Side-chain swaps in a minibinder against a G39P N-terminal domain-containing protein

Target sequence: MERQDALKLFKKLASSYPSWKVDRDIAENWLEELEQAESESCWANAKEHIRESRFAPSIAEIVKPNARIAAEREKQRTREMLDEQDRLRSKVPSITPWQREGISKEEWMRQTIAKHKASKS

Starting binder sequence: PRPLQKKLLAVETERWAKEDFAETRGNLWRDAVSKNDPKVTDEEKADLKTVFEDALADVNKFKRENAYYFDLRAKRKQ

Backbone model:
């Protein structure tokens, strides 16, 4: 994330844990790690940690993947894939199966009937 | 999470294939009946109707058996 965003997140953590003894070296270590991490996951982890724990977090607890966000992103990727598949299928007209195979409609029809009767045996 | 994504894709692909299968046979049957095509016998018209009806039943069965996945898709389009 951007350094400005990383600083805001670290200040929120520091202000949420007043007994946490933060010095310049700790702050710089946090900022360096946050800059290499993904913002949305880190903010979610921080908010969840502040809600659930009275103890200041480790860097690892904040920069880890957030399971809730990962699950939501996977649902979104699936939705986008299905929408693209629908878009490809919405094209009309399509070539008929007998045109694609280069045979008459009647011959294709007879093959379809024969295949159906065979599948019922 | 990956299994759900794969399952949704597979279900939608199969639904489309079954609907296309039924639509093609339905169009052939309706065309043969409406045009009274001399190239198509009355027996062939009856057989084609049966193929269409069975294909439509298969579509409806598939939709019922997989209604959960279609509900997830409907929510996304809202």
């Amino acid at each position: 994330m951007e350094r400005q965003d990383a600083l805001k997140l670290f200040k929120k953590l520091a202000s949420s844990y007043p007994s946490w003894k933060v010095d310049r070296d700790i702050a710089e270590n946090w900022l360096e790690e946050l800059e290499q991490a993904e913002s949305e996951s880190c903010w979610a982890n921080a908010k969840e940690h502040i809600r659930e724990s009275r103890f200041a977090p480790s860097i690892a607890e904040i920069v880890k993947p957030n399971a809730r966000i990962a699950a939501e992103r996977e649902k979104q990727r699936t939705r986008e894939m299905l929408d693209e598949q629908d878009r490809l299928r919405s094209k009309v007209p399509s070539i008929t199966p007998w045109q694609r195979e280069g045979i008459s409609k009647e011959e294709w029809m007879r093959q379809t009937i024969a295949k159906h009767k065979a599948s019922k045996s | 999470p990956r299994p759900l994504q794969k399952k949704l894709l597979a279900v939608e692909t199969e639904r489309w294939a079954k609907e296309d299968f039924a639509e093609t046979r339905g169009n052939l049957w309706r065309d043969a009946v409406s045009k009274n095509d001399p190239k198509v016998t009355d027996e062939e018209k009856a057989d084609l109707k049966t193929v269409f009806e069975d294909a439509l039943a298969d579509v409806n069965k598939f939709k019922r058996e997989n209604a959960y996945y279609f509900d997830l898709r409907a929510k996304r389009k809202q």

The target was a replicative helicase inhibitor G39P N-terminal domain-containing protein from the Terrabacteria group, or possibly one domain of it. The site spanned helical surfaces around target T78, L82 and Q85 and around target W108, M109 and I113, bordered by charged residues. The 78-residue binder met them with two helices and the connecting loop. All structures and effects on binding were computed rather than measured, and may be mistaken. Each mutant was built on and compared with the baseline, the best design up to that point.

L8F replaced a leucine in the binder's first helix that rested on target T78. The modeled complex suggested no real change in binding, and the baseline stood. Phenylalanine also lay against T78, so its larger ring apparently added nothing useful.

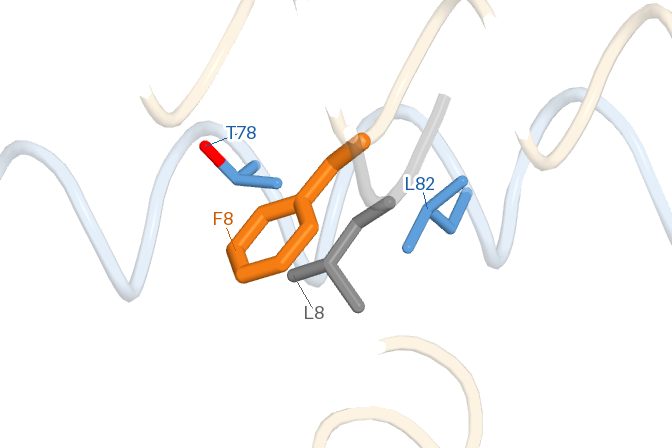
L8F with target T78 and L82, showing the old side chain in gray, the new one in orange and target residues in blue. These views use one predicted model apiece and draw its polar contacts as dashes; the discussion ignores those that don't recur across predictions.

T13A removed a first-helix hydroxyl from a residue hydrogen-bonded to target Q85. Predicted affinity roughly equaled the baseline's, and threonine stayed. Alanine made no lasting contact, suggesting that the bond was worth little, as is common when water can substitute.

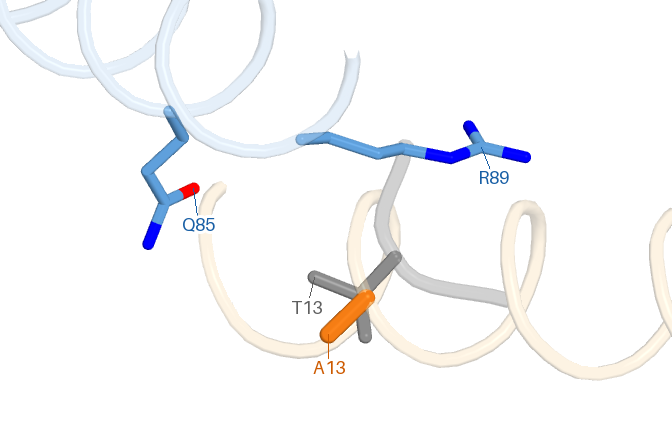
T13A with target Q85 and R89.

R2K changed an arginine in the binder's N-terminal loop that grazed target E74. The mutant was predicted to bind about as tightly as the baseline and was set aside. Lysine kept the positive charge but found no steady partner, and binder R73 lost its salt bridge to target D83 at no evident cost.

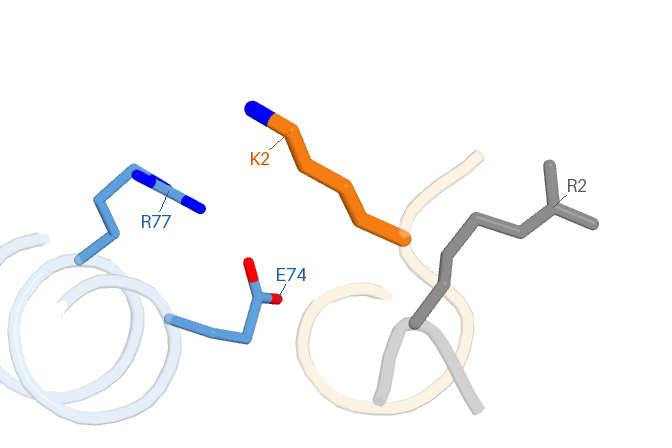
R2K with target E74 and R77.

R73H replaced a second-helix arginine that lay on target L82 and formed salt bridges with D83 and D86. Modeling indicated essentially unaltered binding, so arginine remained. Histidine kept only the L82 contact, implying that these charge pairs contributed little net stability.

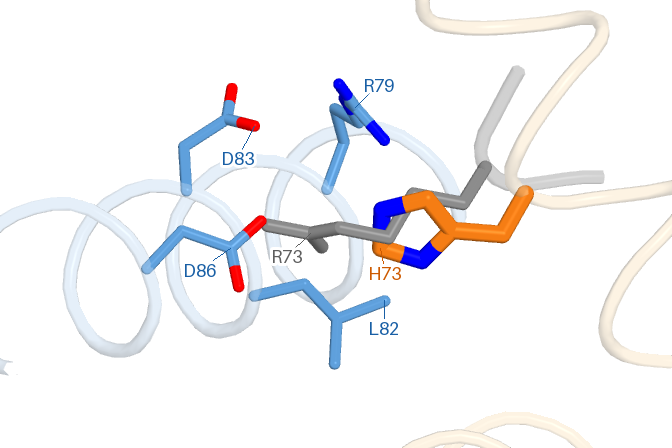
R73H with target R79, L82, D83 and D86.

K77H altered a lysine at the end of the second helix that brushed target D83. Computed affinity was about level with the baseline's, and the swap was dropped. Histidine touched D83 just as lightly, probably too lightly for the difference in charge to matter.

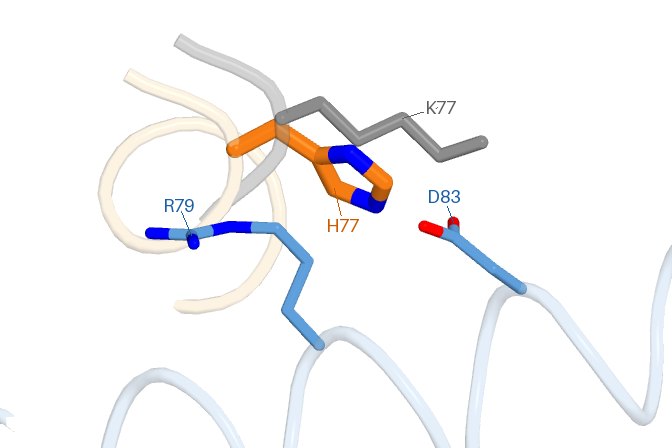
K77H with target R79 and D83, the old binder laid onto the new pose.

R2H put histidine in place of the loop arginine at the fringe of target E74. The sequence was expected to bind with similar tightness and was not retained. Histidine likewise skimmed E74, and a new hydrogen bond from binder Q5 to target T78 brought no apparent benefit.

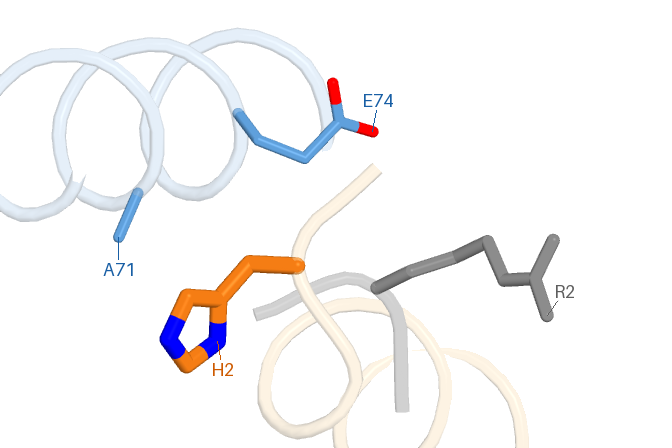
R2H with target A71 and E74.

R25M exchanged a first-helix arginine that lay against target W108 and T112. The modeled complex suggested tighter binding, and this mutant became the baseline. Methionine kept those partners, binder F21 gained contact with T112, and binder D31 lost its salt bridge to target K105. A flexible, nonpolar side chain plausibly covered the tryptophan without the cost of partly burying a charge.

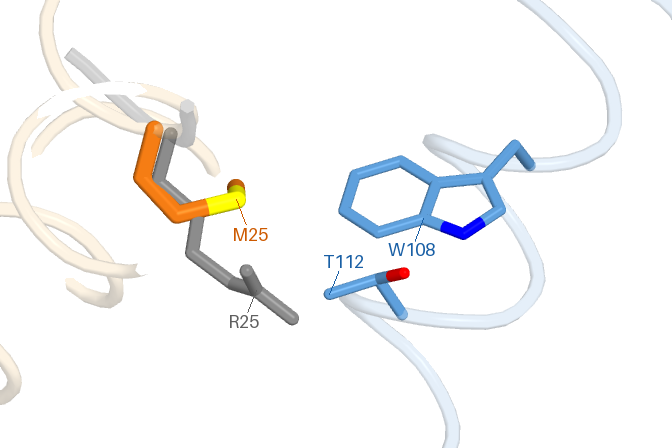
R25M with target W108 and T112.

W16E replaced a first-helix tryptophan that leaned on target R89 and V92. Predicted affinity approximately matched the baseline's, and tryptophan stayed. Glutamate lay along R89 and formed a salt bridge with it, while binder E43 paired with target K117. The added electrostatics may have offset the loss of the ring.

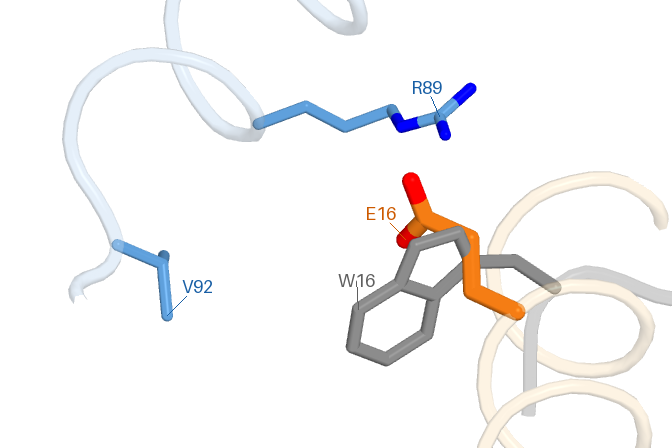
W16E with target R89 and V92.

W16D put a shorter acid in place of the same tryptophan on target R89 and V92. The mutant was predicted to bind about as well as the baseline and was set aside. Aspartate held no steady contact, the pose shifted, and binder E43 again paired with target K117. Direct contact from position 16 thus seemed dispensable.

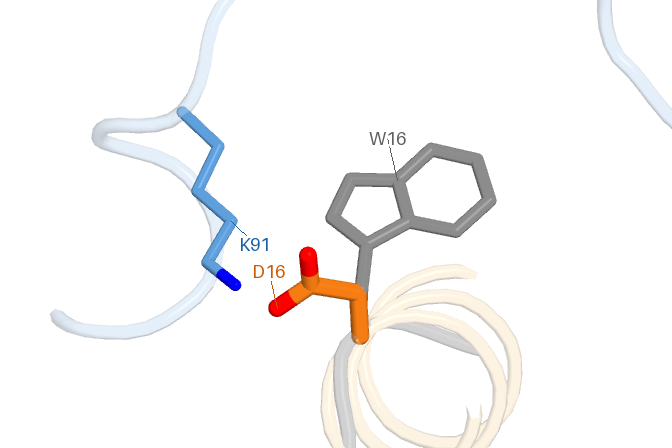
W16D with target K91, the old binder laid onto the new pose.

E43D shortened a second-helix glutamate that only just reached target K117. The model pointed to much the same binding, leaving the baseline in place. Aspartate had no lasting partner, though there had been little to lose. Elsewhere, binder R76 met target R79, and binder R2 settled on target E74, near the similarly charged target R77.

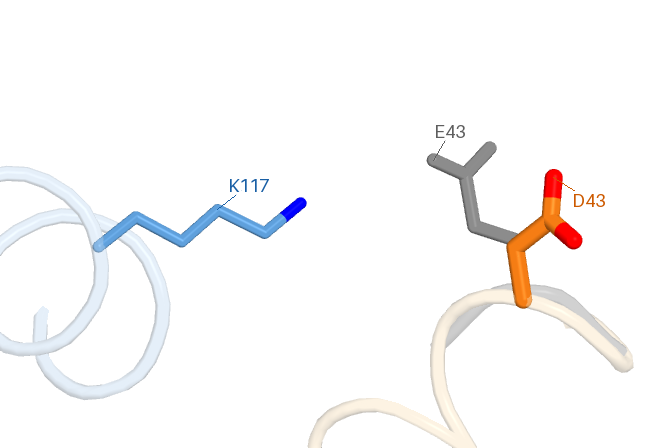
E43D with target K117.

R2T replaced the N-terminal loop arginine, which had no stable target contact in this baseline. Predicted affinity far exceeded the baseline's, and the swap was carried forward with R25M. Threonine itself only grazed target E74, but binder P1 now lay on target M81, binder L8 reached target L82, and the backbone of binder L9 hydrogen-bonded to target Q85. Since lysine and histidine had made no difference on the earlier baseline, threonine's small, branched shape may have let the N-terminal segment seat better.

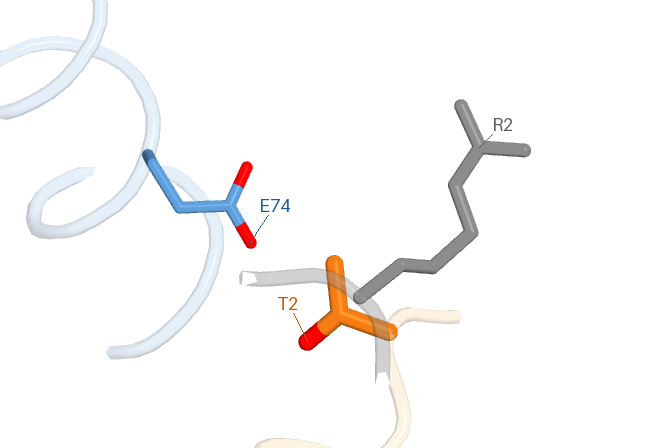
R2T with target E74.

D47T changed a second-helix aspartate that touched target I113 and formed a salt bridge with K117. The sequence was computed to bind with nearly unchanged tightness, and aspartate remained. Threonine kept the I113 contact without the bridge, while binder V51 and D54 no longer packed against target I113 and H116, respectively. The contacts did not explain why these losses were tolerated.

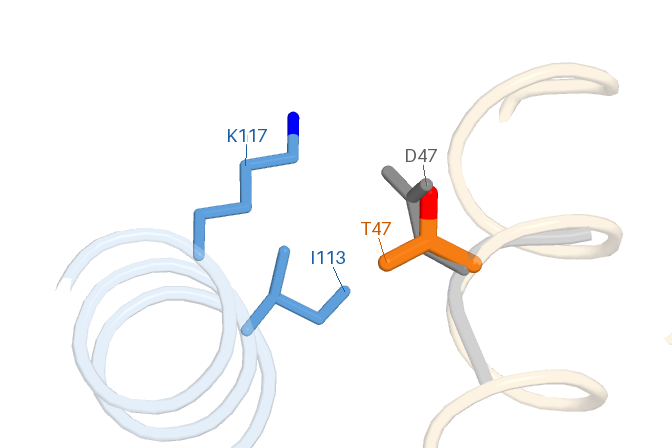
D47T with target I113 and K117.

L28P replaced a first-helix leucine nestled among target W98, K105 and W108. The modeled complex suggested about the same binding, and leucine stayed. Proline touched only K105, and binder F21 came away from W108. Lost packing and a proline in a helix would usually be costly, so this outcome had no clear structural explanation.

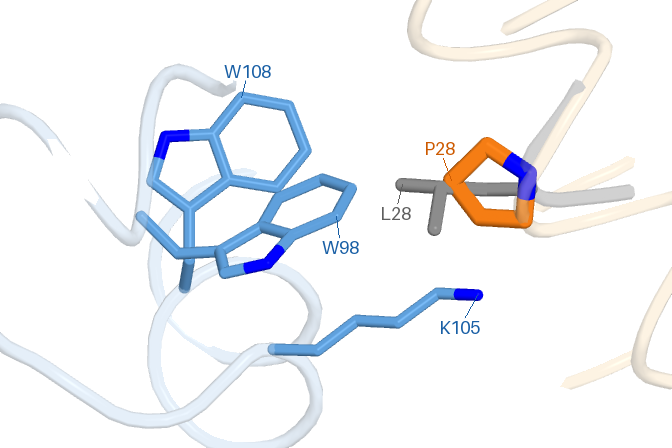
L28P with target W98, K105 and W108.

L9P and L48F were made together. In the first helix, L9 had contacted target M81 and Q85, with a backbone hydrogen bond to the latter; in the second, L48 had rested on target M109 and I113. Predicted affinity trailed the baseline's, and neither swap was kept. Phenylalanine retained the partners of L48, whereas proline merely brushed Q85. Binder P1 left target M81, binder Q5 stopped packing against target T78, and binder T13 lost its bond to Q85. New contacts from binder Q5, L28 and E43 to the target's E74 backbone, M109 and K117, respectively, evidently did not compensate. Proline may have distorted the start of the helix, but neither swap was tested alone.

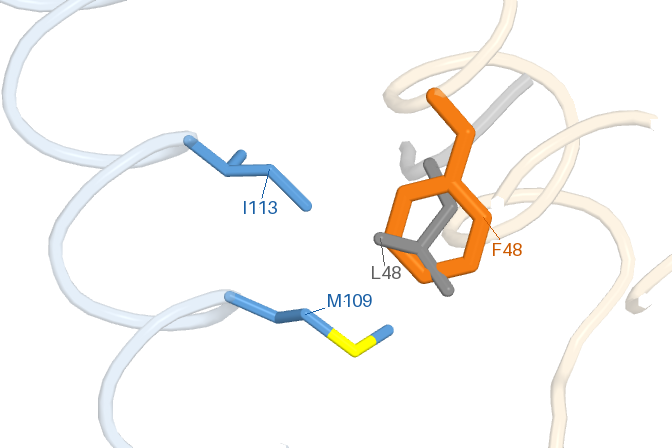
L48F with target M109 and I113.

E12I and R76L were also paired. First-helix E12 had touched target Q85 near the acidic D86, and second-helix R76 had lain against target T78 and the positively charged K75. The mutant was predicted to bind more tightly and became the baseline. Isoleucine kept the Q85 contact, while leucine touched target K75, T78 and L82 and hydrogen-bonded through its backbone to R79. Binder R73 lost its hydrogen bonds to target Q85 and the L82 backbone. Relief of like-charge repulsion and added nonpolar packing were likely reasons, though the swaps' separate contributions were unknown.

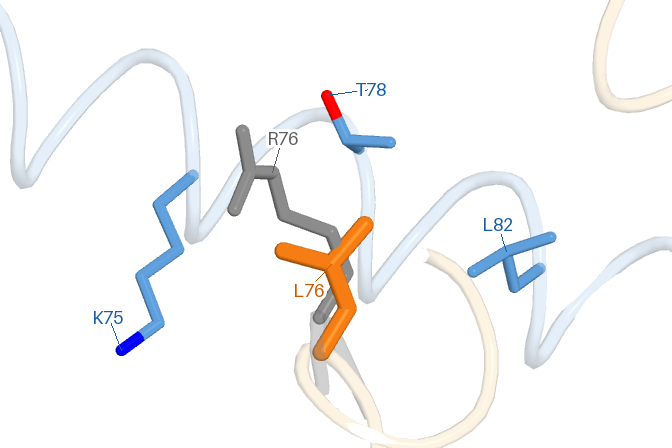
R76L with target K75, T78 and L82.

L8R and K39A changed a first-helix leucine on target L82 and a connecting-loop lysine that lay against target E106, its backbone bonded to target R110. Modeling suggested looser binding, and the baseline stood. Arginine found no steady partner, and alanine kept only the backbone bond. Binder P1 left target M81 and binder Q5 lost its hydrogen bonds to target E74 and T78, although binder L76 gained packing against target R79. An unseated N-terminal segment, the loss of lysine beside an acid, or both could have been responsible.

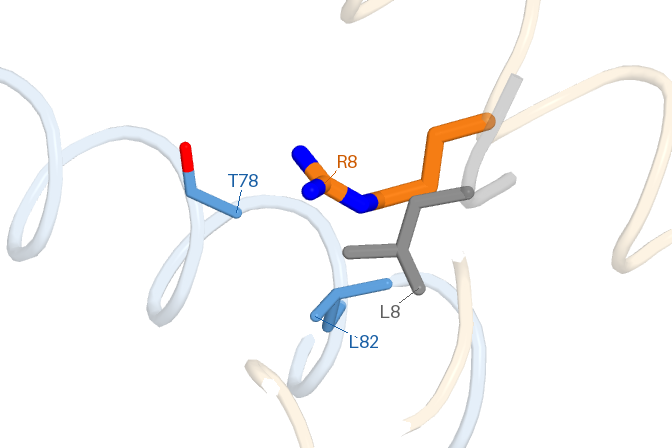
L8R with target T78 and L82.

I12V and T13S trimmed neighboring first-helix residues that respectively touched and hydrogen-bonded to target Q85. Computed affinity roughly equaled the baseline's, and the swaps were not kept. The smaller residues preserved those interactions, probably because their chemistry was similar. Binder L8 came off target L82, while the backbone of binder Q78 gained a hydrogen bond to target R79.

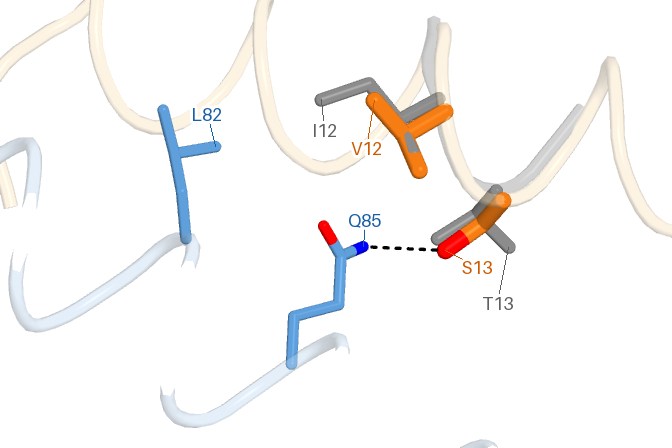
I12V and T13S with target L82 and Q85.

The best design carried R2T, E12I, R25M and R76L. It was predicted to bind far more tightly than the starting binder, and its interface was modeled with confidence.

Final binder sequence: PTPLQKKLLAVITERWAKEDFAETMGNLWRDAVSKNDPKVTDEEKADLKTVFEDALADVNKFKRENAYYFDLRAKLKQ

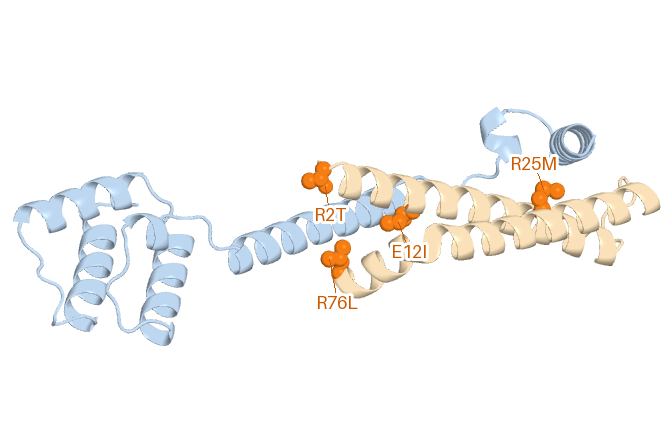
The whole final complex, with the target in pale blue, the binder in pale orange and side chains that differ from the start as orange spheres.

Along the target helix from E74 to R89, the predictions favored nonpolar binder residues (P1, L8, L9, I12 and L76) against target T78, M81, L82 and Q85. They preferred threonine at binder position 2 to arginine, apparently for its effect on nearby contacts, whereas lysine and histidine offered no advantage. As a pair, uncharged aliphatic residues at binder positions 12 and 76 were preferred to an acid near target D86 and a base near target K75. On the other surface, they favored methionine over arginine at binder position 25, against target W108 and T112. Binder F21, T24 and L28 also covered W108, while binder V40, L48 and V51 lined the patch formed by target M109 and I113.

The polar contacts of binder positions 13, 47 and 73 and the ring at 16 appeared individually dispensable, and extra bulk at 8 brought no gain. The combinations to avoid were proline at 9 with phenylalanine at 48, and arginine at 8 with alanine at 39. Overall, the predictions favored a well-seated N-terminal segment and nonpolar packing with less like-charge crowding over additional salt bridges.